User: The target is a bacterial polymerase nucleotidyl transferase domain-containing protein.

Target sequence: MSVPEVFHRITSALGEAGIAYMLTGSFASAYYGTPRTTQDFDLVIAATAEQLRTFVQRLSKDEYYVDLDTALEAHKRQSLFNVVDMATGWKIDLIIRKSRPFSEEEFRRRKLIVLQGSPLFVASAEDVVVSKLEWAKLARSQRHIEDVASVLRIGWDSLDRAYLEKWILELRIEAEWKDARRAAGLPE

Starting minibinder: VIQQMKNVLSMAIKNLEEDLKTIKGIEEAGFEDSEMAQDFPRKVEVNIRTYTNAYLALLKKELALQ

Folding the sequences together gives this model.
Amino acid sequence: MSVPEVFHRITSALGEAGIAYMLTGSFASAYYGTPRTTQDFDLVIAATAEQLRTFVQRLSKDEYYVDLDTALEAHKRQSLFNVVDMATGWKIDLIIRKSRPFSEEEFRRRKLIVLQGSPLFVASAEDVVVSKLEWAKLARSQRHIEDVASVLRIGWDSLDRAYLEKWILELRIEAEWKDARRAAGLPE
Amino acid sequence: VIQQMKNVLSMAIKNLEEDLKTIKGIEEAGFEDSEMAQDFPRKVEVNIRTYTNAYLALLKKELALQ
Repeated sequence: MSVPEVFHRITSALGEAGIAYMLTGSFASAYYGTPRTTQDFDLVIAATAEQLRTFVQRLSKDEYYVDLDTALEAHKRQSLFNVVDMATGWKIDLIIRKSRPFSEEEFRRRKLIVLQGSPLFVASAEDVVVSKLEWAKLARSQRHIEDVASVLRIGWDSLDRAYLEKWILELRIEAEWKDARRAAGLPE
Repeated sequence: VIQQMKNVLSMAIKNLEEDLKTIKGIEEAGFEDSEMAQDFPRKVEVNIRTYTNAYLALLKKELALQ
């Protein structure tokens, strides 16, 4: 699995600003499942407005585009802002952690991994499954179901099923869970 | 600088196409009373604004070289 240089620069800048982060989304599901190329880099972050100012100010304006006012608005609204690598057009989404219980739980459970010799924080396999199932329900997306099925095929025996079932019930994604298990060839 | 502008435009188009697929899926699901569904149009607006301004920054750099 290849990680572009912009991603390492962004995660380094987050660390220098004292901002905790968690890689999630399609990259995270590809890490736990069948590897596939993804252009989506989604980072959930927990930051103060002052830390965001530091982060934006430390990024080279010759290489990256990011807007401070947009970042501060995202902080207020618990929404997102982006960094664009101007050489490639590649976009990294910086998503402010929401206050809801699942979002706080998955962030607490983030795991430190080493990828290509670099440490980075990633959502747990269980939490990637839950978040992908939520998106599958929201957008009626077979792609998200297939991403979950891939994680299940590879990691079923190591997943905490009681944890999964708790959040699946809480978030009302039982139908999507059933679809993903069926796609993975699992019983029931 | 011109190649960078082409790269930014190309990626902006790809991202918009994916966002439109997601909006279509949310519309087909009925825009259920969900914070995620209600926030998605704003996400698209932020994405478009960011790419537009990245492109303009590159344009300013190109003009300064002339």

Expert: All structures and binding outcomes here are computational predictions, and none comes from an assay.

User: What do the binder swaps N7->Q, N15->E and V46->H do?

Expert: In helix 1, N7 hydrogen-bonds to the target's A87 backbone and N15 to target K91. In helix 2, V46 grazes target T70, L80, F81 and N82. Predicted affinity decreases sharply. Q7 loses the backbone bond, E15 pairs with K91 but nears the target's acidic D93, and H46 makes little contact. The lost bond and charge repulsion may both contribute.

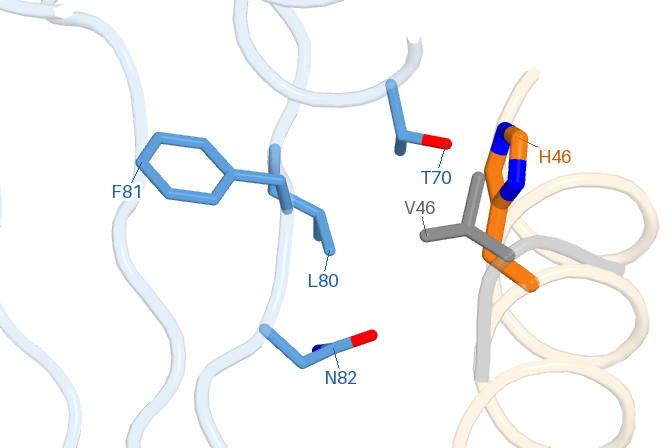
V46->H beside target T70, L80, F81 and N82, with the old side chain gray, the new orange and target residues blue. Dashes in these pictures mark polar contacts in a single prediction; a bond that most other predictions lack is treated as absent in the text.

User: What about A37->V, R49->Q and N53->M?

Expert: These helix 2 residues contact target L138, E73 and Y65, respectively. Predicted binding is about the same, so the parent sequence stays. V37 and M53 keep their partners, while Q49 trades a salt bridge for a possibly compensating hydrogen bond to target T70.

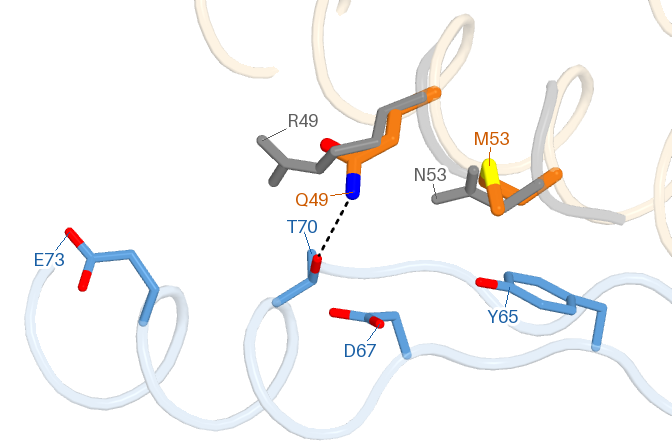
R49->Q and N53->M near target Y65, T70 and E73.

User: And E32->G with A57->M?

Expert: Loop residue E32 has no stable contact, and A57 in helix 2 brushes target Y65 and M86. Predicted affinity holds level. M57 packs against both, apparently adding little.

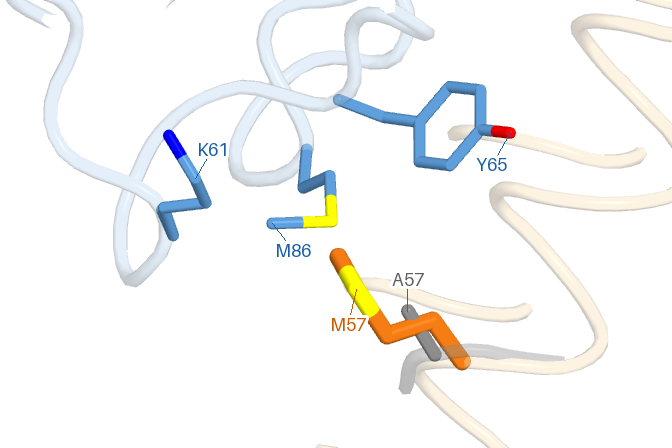
A57->M beside target K61, Y65 and M86.

User: How does a candidate with Y51->F and A54->L fare?

Expert: In helix 2, Y51 lies against target V84 and K91 and hydrogen-bonds to the G89 backbone, while A54 meets target Y65 and V84. The modelled interface deteriorates. F51, lacking the hydroxyl, keeps only K91, and L54 also reaches target M86. Lost tyrosine contacts or crowding by leucine could be responsible.

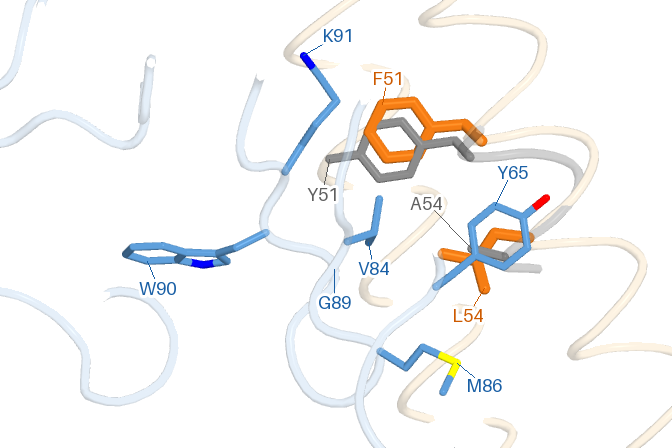
Y51->F and A54->L among target Y65, V84, M86, G89 and K91.

User: What happens with Q4->M and L58->V?

Expert: Q4 in helix 1 rests on target M86 and A87, and L58 in helix 2 also meets M86. The pair is predicted to weaken binding greatly. V58 keeps its partner, but M4 moves to target T88 and binder N7 loses its backbone bond, suggesting that helix 1 sits differently.

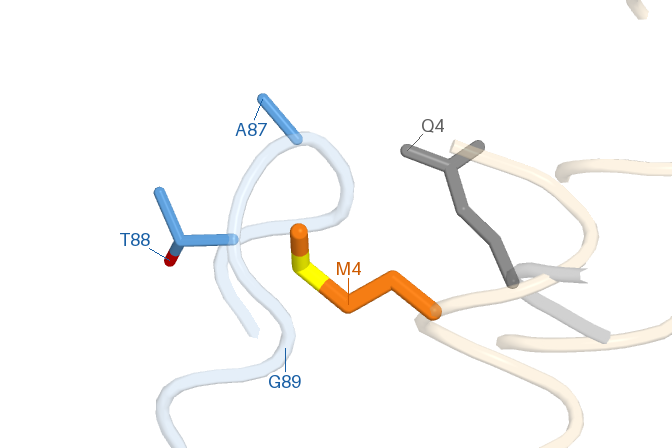
Q4->M near target A87, T88 and G89, with the old binder overlaid on the new pose.

User: What about I26->V, E28->R and L58->F?

Expert: Late in helix 1, I26 covers target L138 and A139, and E28 skims target R140. L58 touches target M86. Computed affinity falls steeply. V26 loses A139, R28 has no lasting contact, and F58 stays on M86 while binder Q4 loses it. Poorer packing and a positive charge near R140 are plausible causes.

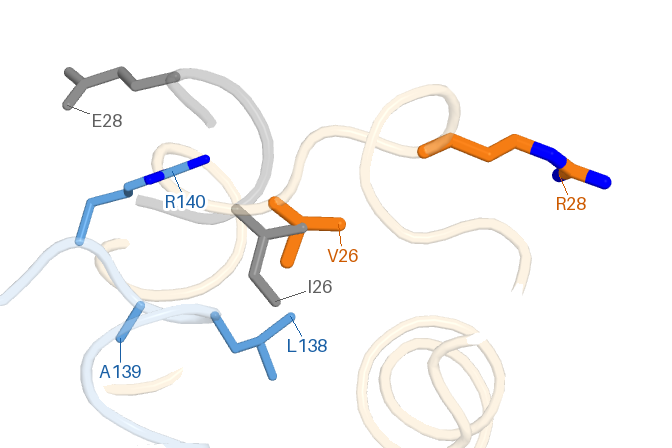
I26->V and E28->R beside target L138, A139 and R140.

User: And N7->Q, E32->I and A54->G?

Expert: N7 bonds to the target's A87 backbone, E32 is free, and A54 sits against target Y65 and V84. The modelled interface deteriorates badly. Although I32 reaches target L138, Q7 loses the bond and G54 most of its packing. Glutamine may be too long here, and glycine may destabilize the helix.

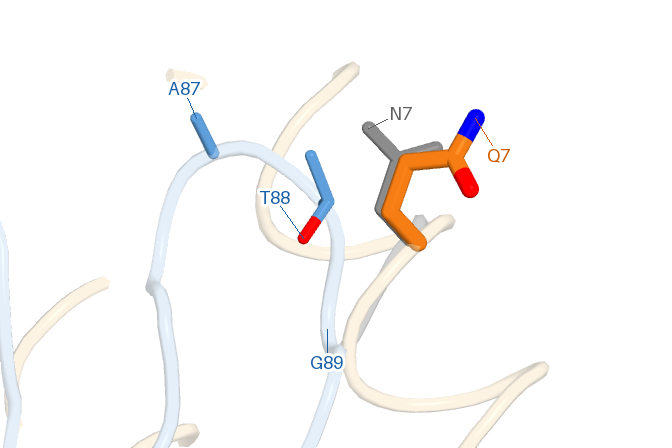
N7->Q beside target A87, T88 and G89.

User: What do F31->N and N47->D do?

Expert: Loop residue F31 has no steady partner. N47 in helix 2 hydrogen-bonds to target N82 and touches target K91. Predicted affinity increases, and this candidate becomes the parent sequence. N31 bonds to the target backbone at K137 and L138. D47 keeps its contacts and adds a salt bridge to K91, despite nearby target D93. Either new polar interaction could explain the gain.

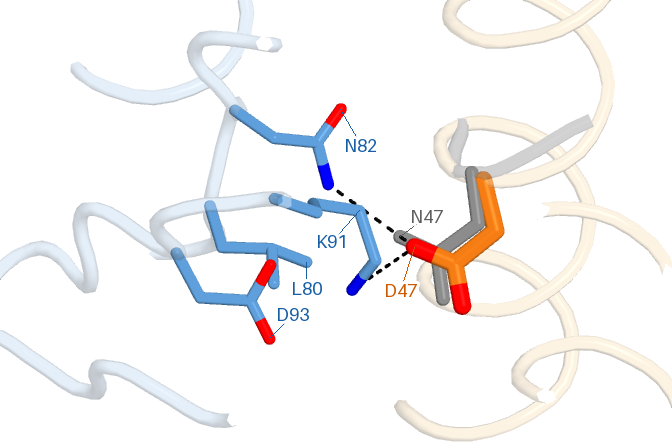
N47->D among target L80, N82, K91 and D93.

User: How about N53->D and A57->K?

Expert: N53 now packs against and hydrogen-bonds to target Y65, while A57 has no stable contact. Predicted binding is essentially unchanged. D53 preserves both interactions, and K57 reaches target M86 and the target's K61 backbone. Binder V8 loses M86, perhaps offsetting this.

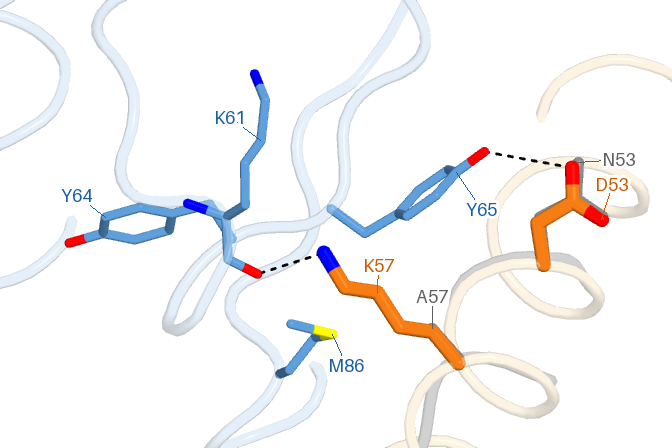
N53->D and A57->K near target K61, Y65 and M86.

User: And E32->A, S34->T and A57->K?

Expert: Of these, only loop residue S34 touches the target, lightly, at L138. Computed affinity stays similar. A32 remains free, T34 still grazes L138, and K57 makes the same new contacts, which seem to count for little.

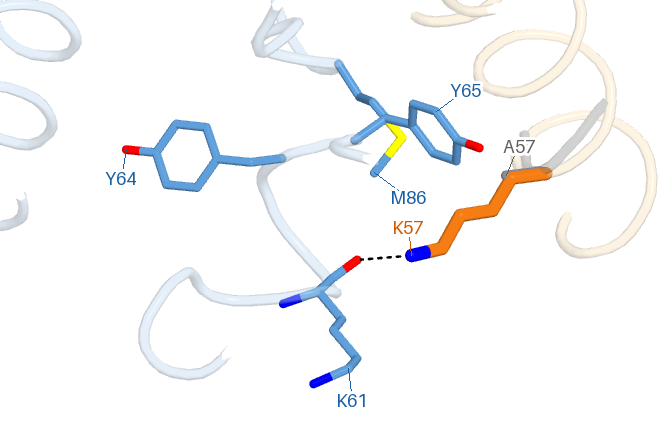
A57->K beside target K61, Y64, Y65 and M86.

User: What about P41->Y, N53->D and A57->K?

Expert: P41 in helix 2 and A57 lack steady contacts, while N53 engages target Y65. The swaps are predicted to strengthen binding, and all three enter the parent sequence. D53 holds Y65, K57 reaches target K61 and M86, and Y41 finds no partner. Since the other two swaps were neutral together, P41->Y appears to make the difference. Contacts do not explain it, but replacing proline may steady the helix.

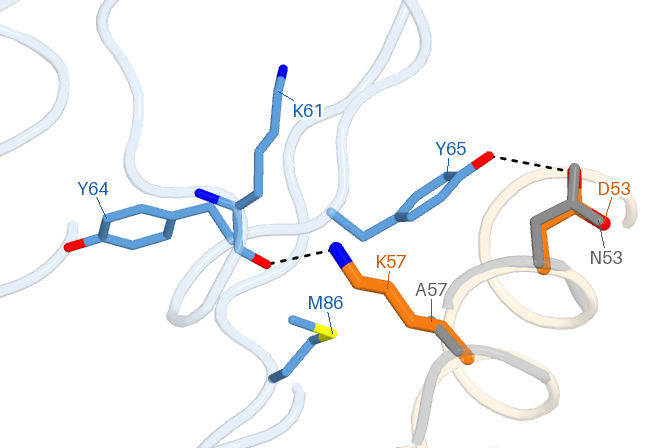
N53->D and A57->K with target K61, Y64, Y65 and M86.

User: What do A12->G, S34->T and E62->Y do?

Expert: A12 in helix 1 and E62 in helix 2 have no lasting contacts, and S34 brushes target L138. Predicted affinity barely moves. The replacements engage the target no more than before, which probably explains it.

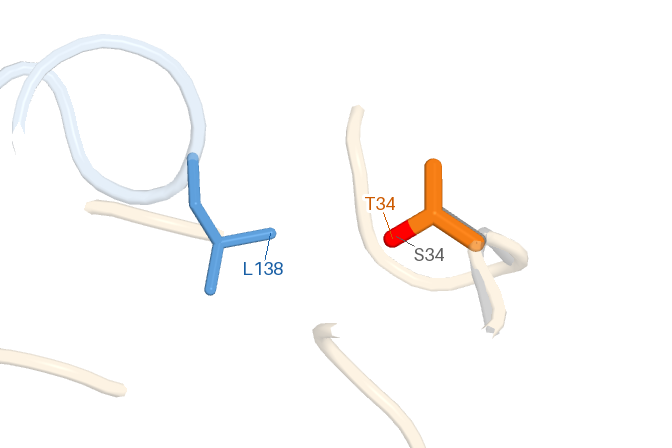
S34->T beside target L138.

User: And E28->Y, S34->D and D47->R?

Expert: E28's backbone bonds to target R140, S34 grazes target L138, and D47 holds target N82 and K91. Modelled affinity decreases sharply. Y28 bonds to the L138 backbone, D34 loses contact, and R47 pairs with target D93 instead. The binder shifts, losing its Q4 packing and N7 bond. A long, positive side chain may fit poorly beside K91.

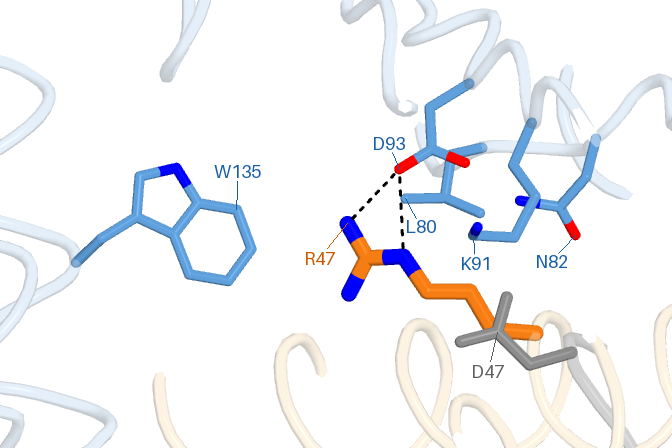
D47->R among target L80, N82, K91 and D93.

User: What about just A12->G and S34->T?

Expert: A12 has no stable partner, and S34 skims target L138. Predicted binding stays level. G12 and T34 behave much like the originals, suggesting tolerant positions.

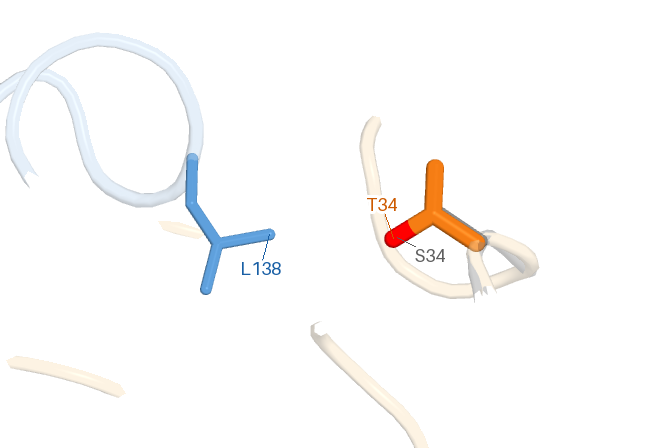
S34->T next to target L138.

User: How do N7->D and M11->F fare?

Expert: N7 bonds to the target's A87 backbone, and M11, a turn along, rests on target Q39, G89 and W90. This candidate is predicted to weaken binding. F11 retains those partners, but D7 loses the bond, plausibly because aspartate lacks asparagine's hydrogen-bond donor.

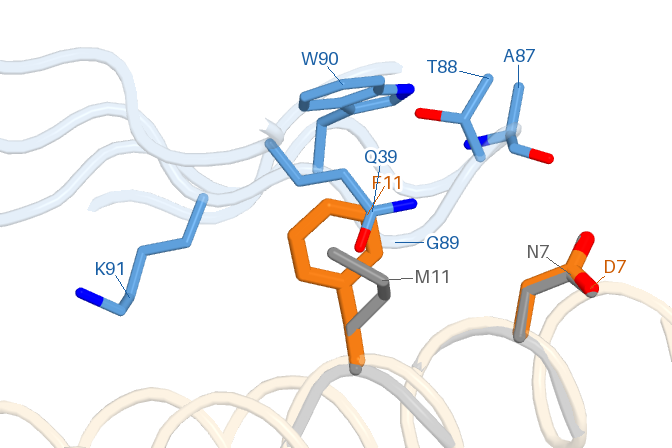
N7->D and M11->F near target Q39, A87, G89 and W90.

User: And M36->W, Y51->G and D53->E?

Expert: Along helix 2, M36 meets target E134, W135 and L138, Y51 covers target V84 and K91, and D53 bonds to target Y65. The modelled interface deteriorates. W36 and E53 keep their partners, though E53 nears the target's acidic D67, and G51 loses contact. Removing the aromatic ring is a likely contributor.

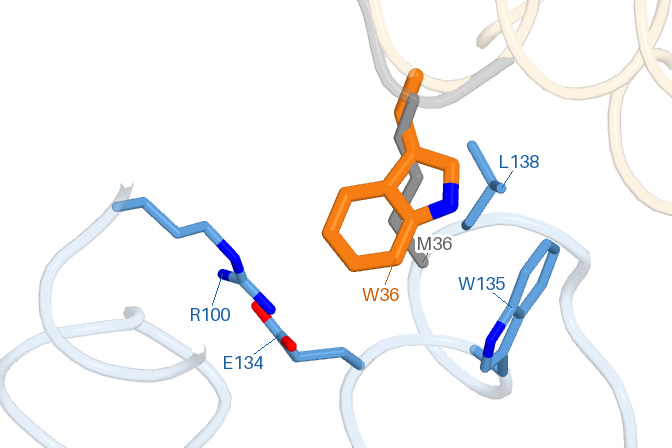
M36->W beside target E134, W135 and L138.

User: What about E17->K and D19->N?

Expert: Neither helix 1 residue steadily contacts the target. Predicted affinity is about the same. K17 and N19 also stay clear, so charge here seems to matter little.

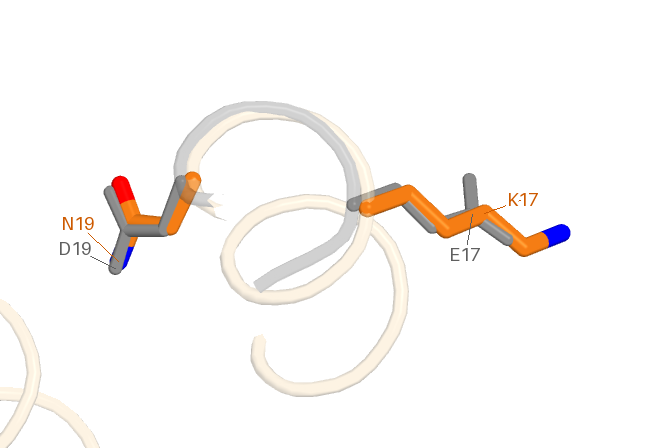
E17->K and D19->N, with no target residue close enough to draw.

User: Which candidate is best overall, and what does this target want?

Expert: The best predicted binder carries F31->N, P41->Y, N47->D, N53->D and A57->K: VIQQMKNVLSMAIKNLEEDLKTIKGIEEAGNEDSEMAQDFYRKVEVDIRTYTDAYLKLLKKELALQ

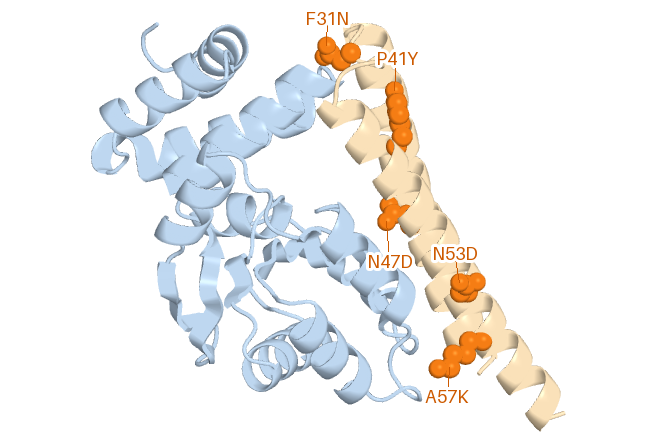
The final complex, with the target pale blue, the binder pale orange and changed side chains as orange spheres.

The predictions favor keeping binder Q4, N7, M11 and L58 around the target's M86 to W90 stretch, particularly a short hydrogen-bond donor at 7. Centrally, they favor aspartate at 47 for target N82 and K91, tyrosine at 51 against target V84 and K91, and alanine at 54 against target Y65. Around target L138, they favor hydrophobic binder residues at 26 and 36, with asparagine at 31 bonding to the target backbone. Tyrosine is preferred to proline at 41, at least alongside binder D53 and K57.

They disfavor candidates that break the N7 bond, put arginine at 47, trim Y51, or resize 54 or 58. Because these swaps come in groups, each one's share remains an inference.